Designing a minibinder against the UPF0102 protein FPK30_06500

The target is the UPF0102 protein FPK30_06500 from Bifidobacterium.

Target sequence: MELADVERQIRAKGVSSRELGRLGEDYACQWLRQRNWRILSRNWRSRFGELDIIALDPEATLVFVEVKTRRTGRFGSPEQAVGPRKQTHLRRAAVQWLISHDRDPSTRHRGTRFDVISLSVKSDPGRSMHSEGSHPPASCPASAEAVRGSNRSGRGGWNPGSVFLRHTREAF

Starting binder, 74 residues: SIERLFKETEKDLKEYKAALGRADKATAFEYLKTLSRHYKMAAKLYKETGDKRLKEMLKKIDKVEEKLYEIMFE

Every structure and binding outcome here is a computed prediction, and none has been tested by experiment.

1. Problem: What does K63->R do in the binder's third helix? Solution: Predicted affinity is essentially unchanged. K63 only grazes target R92, and arginine finds no lasting partner, so the position seems to contribute little. The starting design remains the current lead.

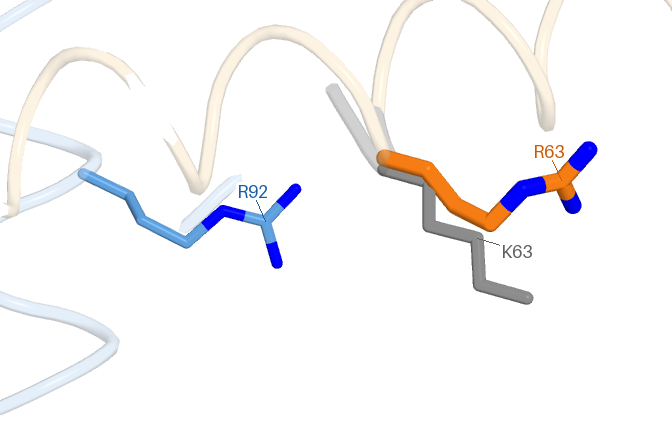
K63->R beside target R92, with the old side chain gray, the new one orange and target residues blue, as in all the close-ups. In every panel, a dashed line is a polar contact in that particular model; a bond that most other predictions lack is treated as absent in the text.

2. Problem: How does D62->E fare, one residue earlier? Solution: The design is predicted to bind far more weakly. D62 forms a salt bridge with target R47, packs against F48 and makes a backbone hydrogen bond with R92. Glutamate keeps the charge but adds a carbon, and the binder can no longer be placed reliably. This arrangement may depend on aspartate's exact reach.

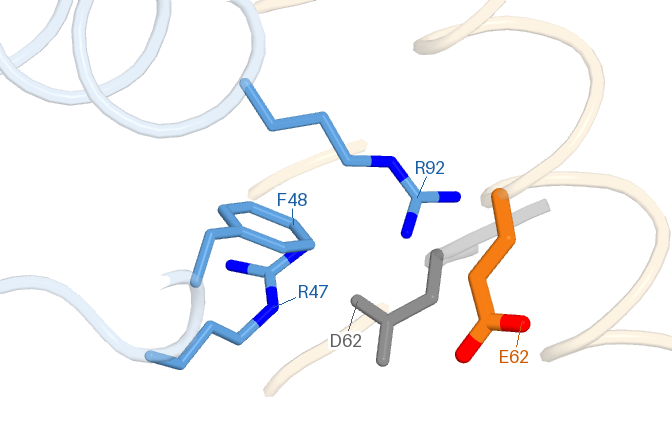
D62->E with target R47, F48 and R92.

3. Problem: What follows from K33->F in the second helix? Solution: Computed binding drops sharply. Lysine lays its chain against target I99 and pairs its charged tip with D102. Phenylalanine could offer packing but no salt bridge, a plausible reason why no dependable complex emerges.

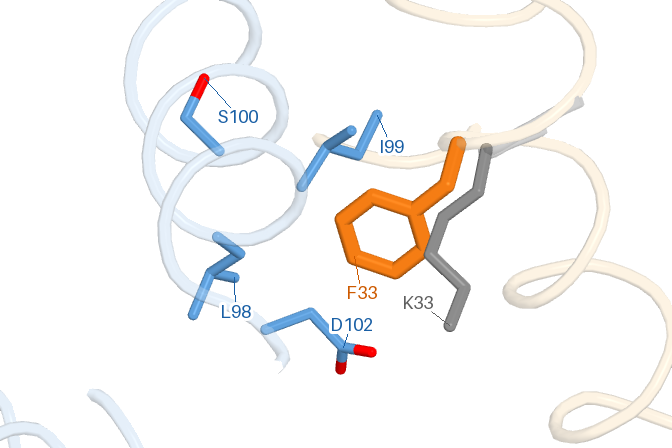
K33->F, laid onto the earlier design's pose, with target L98, I99, S100 and D102.

4. Problem: What happens with D62->T? Solution: Predicted affinity falls, and the binding geometry becomes uncertain. Threonine is short but neutral, so it cannot replace the salt bridge to target R47. Taken with design 2, this suggests that the starting pose needs both aspartate's charge and its shape.

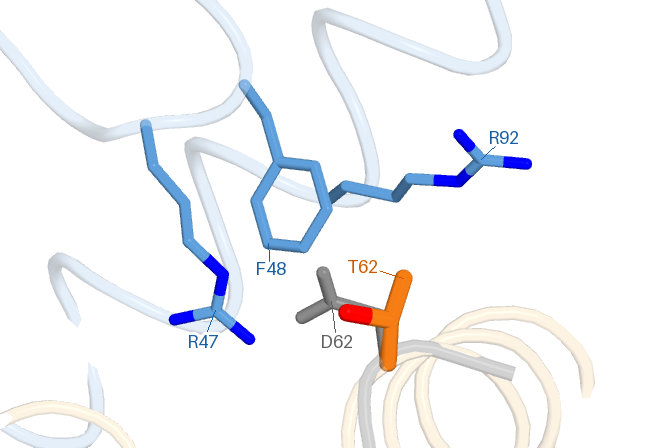
D62->T with target R47, F48 and R92.

5. Problem: How does the binder respond to Y39->E in the second helix? Solution: It is predicted to bind far more tightly, and this design becomes the current lead. Tyrosine merely rests against target R47, whereas glutamate keeps that contact and adds a salt bridge, which probably drives the gain. The binder also shifts. Its F29 reaches target V95, S36 hydrogen-bonds to Q96, and Y69 meets F48. Binder L32 and S36 loosen their packing on target I99, while E30 moves away from the like charge of D102.

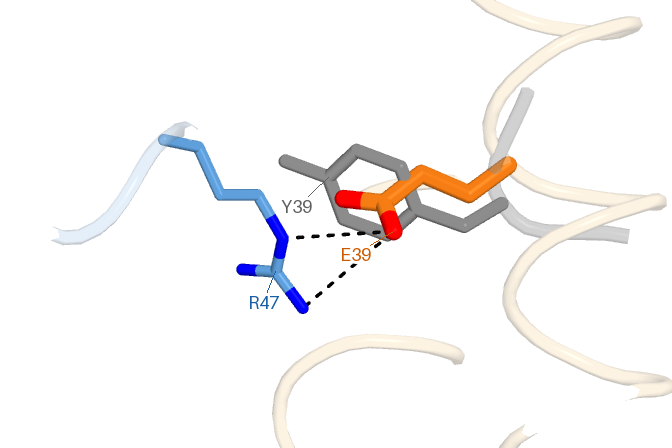
Y39->E with target R47.

6. Problem: What comes of L32->Y/E65->Y/E66->D, spanning the second and third helices? Solution: Computed binding goes down steeply. Y32 packs against target V95 and I99, which leucine only brushed, and hydrogen-bonds to Q96, while D66 gains a salt bridge to R92. Against this, Y65 gives up glutamate's salt bridge to target R47, binder S36 loses its bond to Q96, and binder K33 approaches the positive R103. No single substitution can be blamed, and the current lead stands.

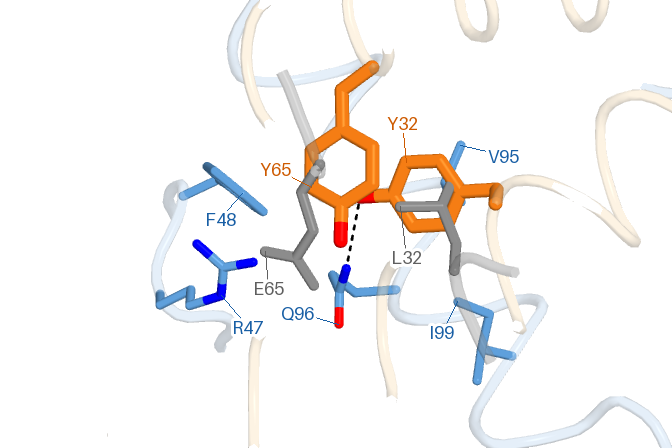
L32->Y and E65->Y with target R47, F48, V95, Q96 and I99.

7. Problem: What is the effect of F29->N in the second helix? Solution: Predicted affinity falls a long way, leaving no trustworthy pose. F29 covers V95, L98 and I99, a hydrophobic patch on a target helix. Small, polar asparagine is probably unable to bury that surface.

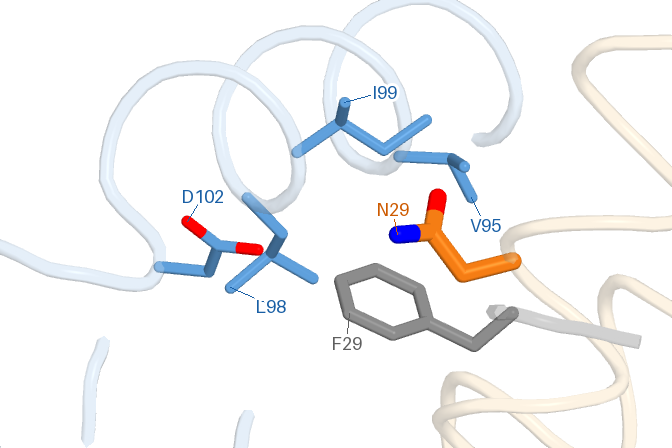
F29->N with target V95, L98, I99 and D102.

8. Problem: Where does E65->S, in the third helix, take the design? Solution: Computed binding goes up, making this the current lead. E65 has a salt bridge to target R47, and serine has no persistent target contact, so the contacts do not explain the gain. Perhaps E65 is dispensable because binder E39 and D62 already serve that arginine.

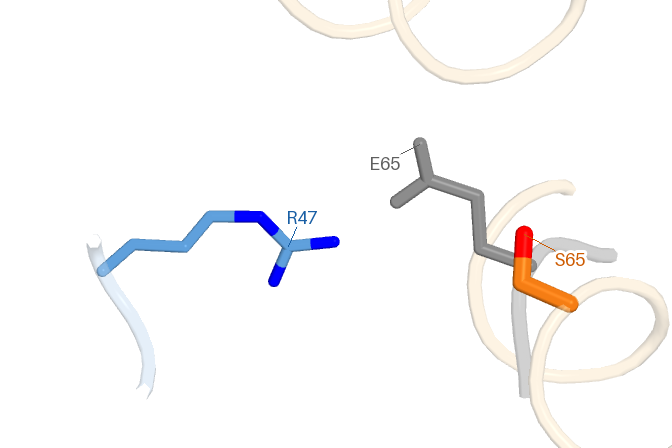
E65->S with target R47.

9. Problem: What does F73->T do near the binder's C-terminus? Solution: The design is predicted to bind much more weakly. The phenylalanine ring lies against target R91 and V95, and with threonine the complex has no well-supported arrangement. The smaller side chain likely leaves too much of that surface uncovered.

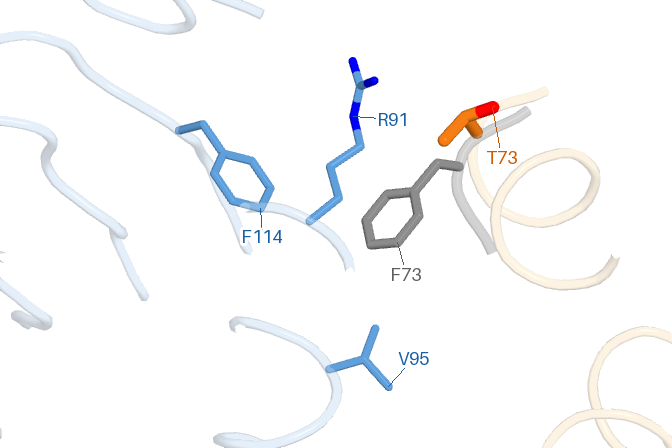
F73->T, laid onto the earlier design's pose, with target R91, V95 and F114.

10. Problem: How does L32->Y/S36->D/Y69->A fare across the second and third helices? Solution: Predicted affinity rises, and all three substitutions pass into the current lead. Where leucine made only glancing contact, Y32 hydrogen-bonds to target R92 and packs against R92, V95 and I99. D36 retains serine's hydrogen bond to target Q96, adds a salt bridge to R47 and touches I99. Y69 had contacted target F48, R92, V95 and Q96, whereas alanine sits against R91. The binder repositions, with its D62 switching from target R47 to R92 and its E66 reaching T88. Removing one tyrosine may make room for the other, though this design cannot separate the three effects.

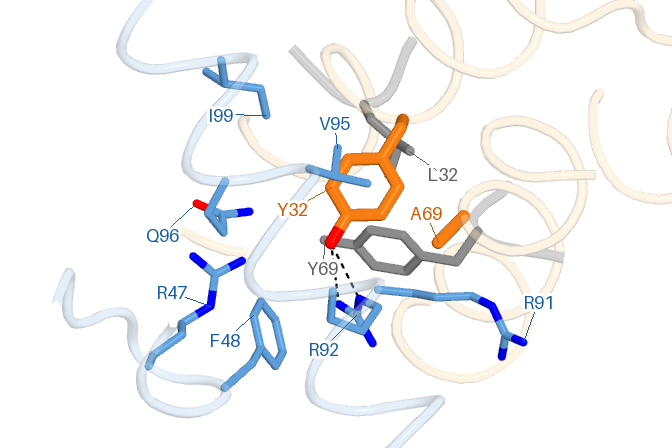
Y69->A and L32->Y with target R47, F48, R91, R92, V95, Q96 and I99.

11. Problem: What results from Y32->W/E66->D/E70->K, in the same two helices? Solution: Computed binding goes down heavily. Tryptophan packs against target F48, V95, Q96 and I99 but lacks tyrosine's hydrogen bond to R92. The shorter D66 hardly reaches target T88 and R92, both contacted by glutamate. K70 brings a positive charge against target R91, which E70 only skimmed. The lost bond and the repulsion are both plausible causes, but neither is isolated.

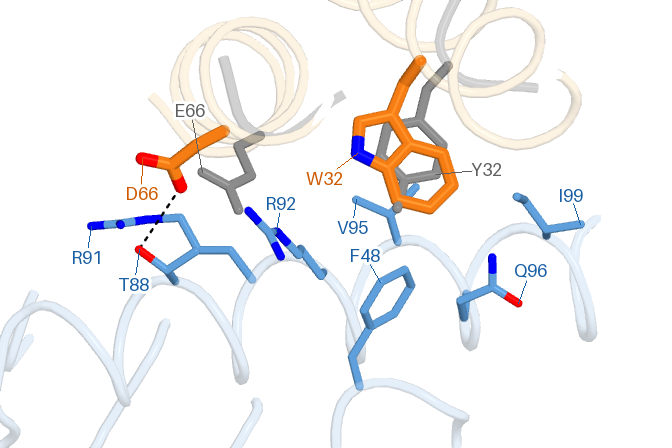
Y32->W and E66->D with target F48, T88, R91, R92, V95, Q96 and I99.

12. Problem: What about E70->Y alone? Solution: The design is predicted to bind far more weakly. Tyrosine does more locally than glutamate, hydrogen-bonding to target T88 and packing against R91. Elsewhere, however, binder F29 loses target V95 and D102, binder Y32 loses its hydrogen bond to R92, and binder E30 nears the negative D102. The bulky ring may win its contacts by dislodging more valuable ones on the second helix.

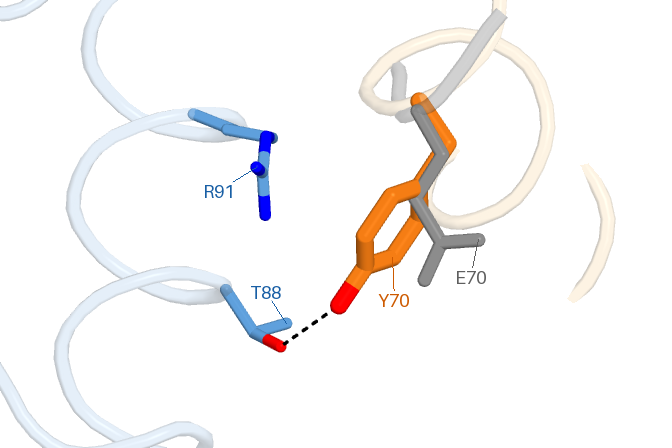
E70->Y with target T88 and R91.

13. Problem: What does E66->D do by itself? Solution: Predicted affinity holds about level, so E66 stays. Aspartate keeps the packing against target T88 and turns the contact with R92 into a salt bridge, while binder Y32 gains a hydrogen bond to Q96. Either acid seems to fit, which points to the other substitutions, or the combination, as the trouble in design 11.

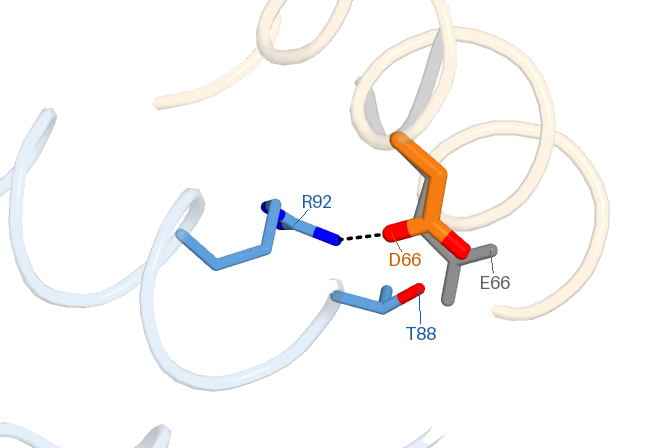
E66->D with target T88 and R92.

14. Problem: How does D62->E fare in the current lead? Solution: Computed binding hardly moves, and D62 is retained. Its salt bridge to target R92 fades to a glancing contact, and binder Y32 and A69 lose some packing. The same substitution was very costly in design 2. Position 62 probably matters less now that the pose has changed and binder D36 and E39 hold target R47.

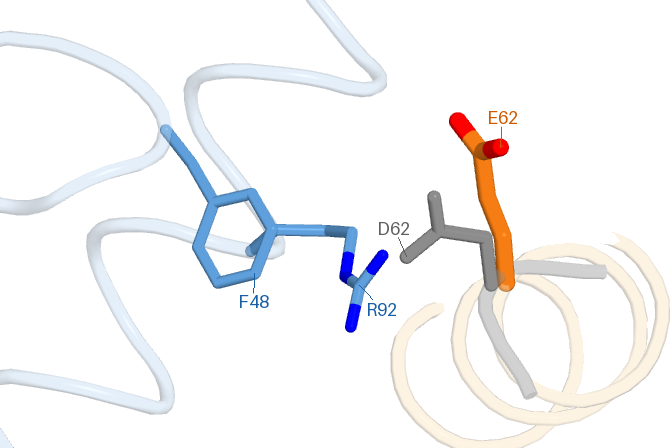
D62->E with target F48 and R92.

15. Problem: What follows from E70->I? Solution: The design is predicted to bind about as tightly as the current lead, which is kept. Isoleucine packs against target R91, previously only grazed from this position, but binder A69 loses its contact with that arginine. One contact apparently replaces another.

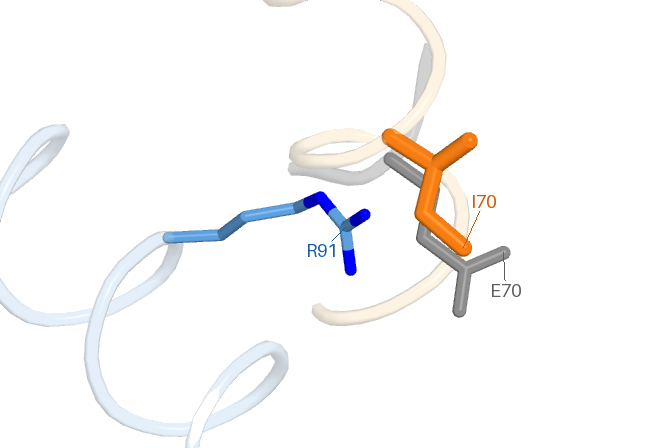
E70->I with target R91.

16. Problem: What happens with D62->S/E66->D/F73->N, all in the third helix? Solution: Predicted affinity falls steeply. S62 gives up the salt bridge to target R92, while D66 forms one. F73 nestles among target R91, A94, V95, L98, T112 and F114, but asparagine only hydrogen-bonds to T112 and touches F114. Emptying this largely hydrophobic pocket is the likeliest cause, in keeping with design 9, although the substitutions act together here.

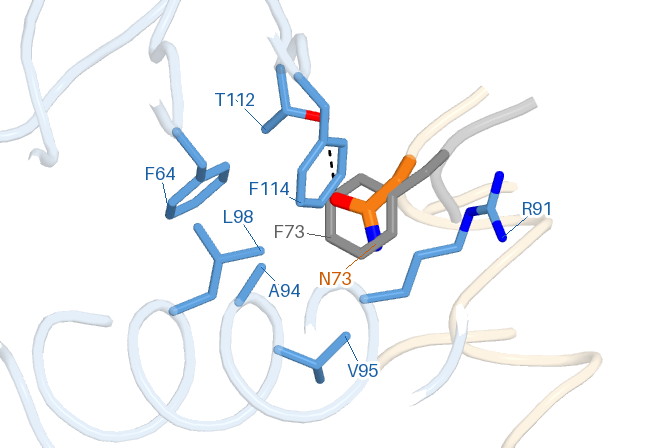
F73->N with target F64, R91, A94, V95, L98, T112 and F114.

The best design overall is design 10, carrying L32->Y/S36->D/Y39->E/E65->S/Y69->A. It has a confidently modelled interface and is predicted to bind far more tightly than the starting binder.

Final binder: SIERLFKETEKDLKEYKAALGRADKATAFEYYKTLDRHEKMAAKLYKETGDKRLKEMLKKIDKVSEKLAEIMFE

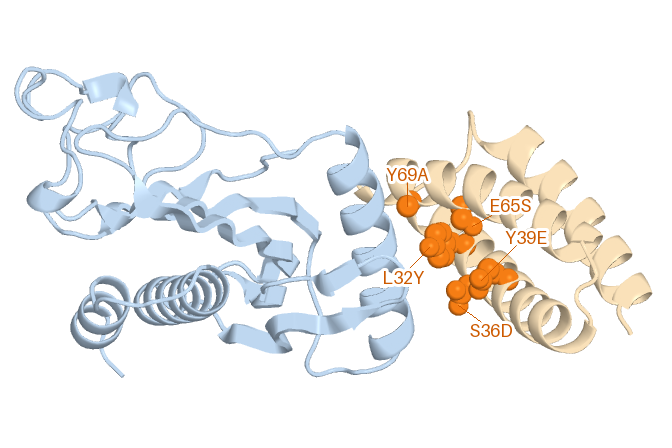
The whole final complex, with the target pale blue, the binder pale orange and the side chains that differ from the start shown as orange spheres.

The predictions favor two aromatic anchors on the binder: F29 over target V95, L98 and I99, and F73 in the pocket running from R91 to F114. Between them, binder Y32 combines packing with a hydrogen bond to target R92. They also favor complementary charges, with binder K33 opposite target D102, and binder D36 and E39 around target R47. Near target R92, either acid serves at binder position 62 or 66 in the final pose. Small residues suit binder positions 65 and 69, though A69 and D36 are tested only together with Y32.

The predictions argue against small polar replacements for either phenylalanine, an aromatic in place of K33, and tyrosine at binder position 70. Lysine at 70, facing target R91, and tryptophan at 32 are suspect as well, but appear only in combination.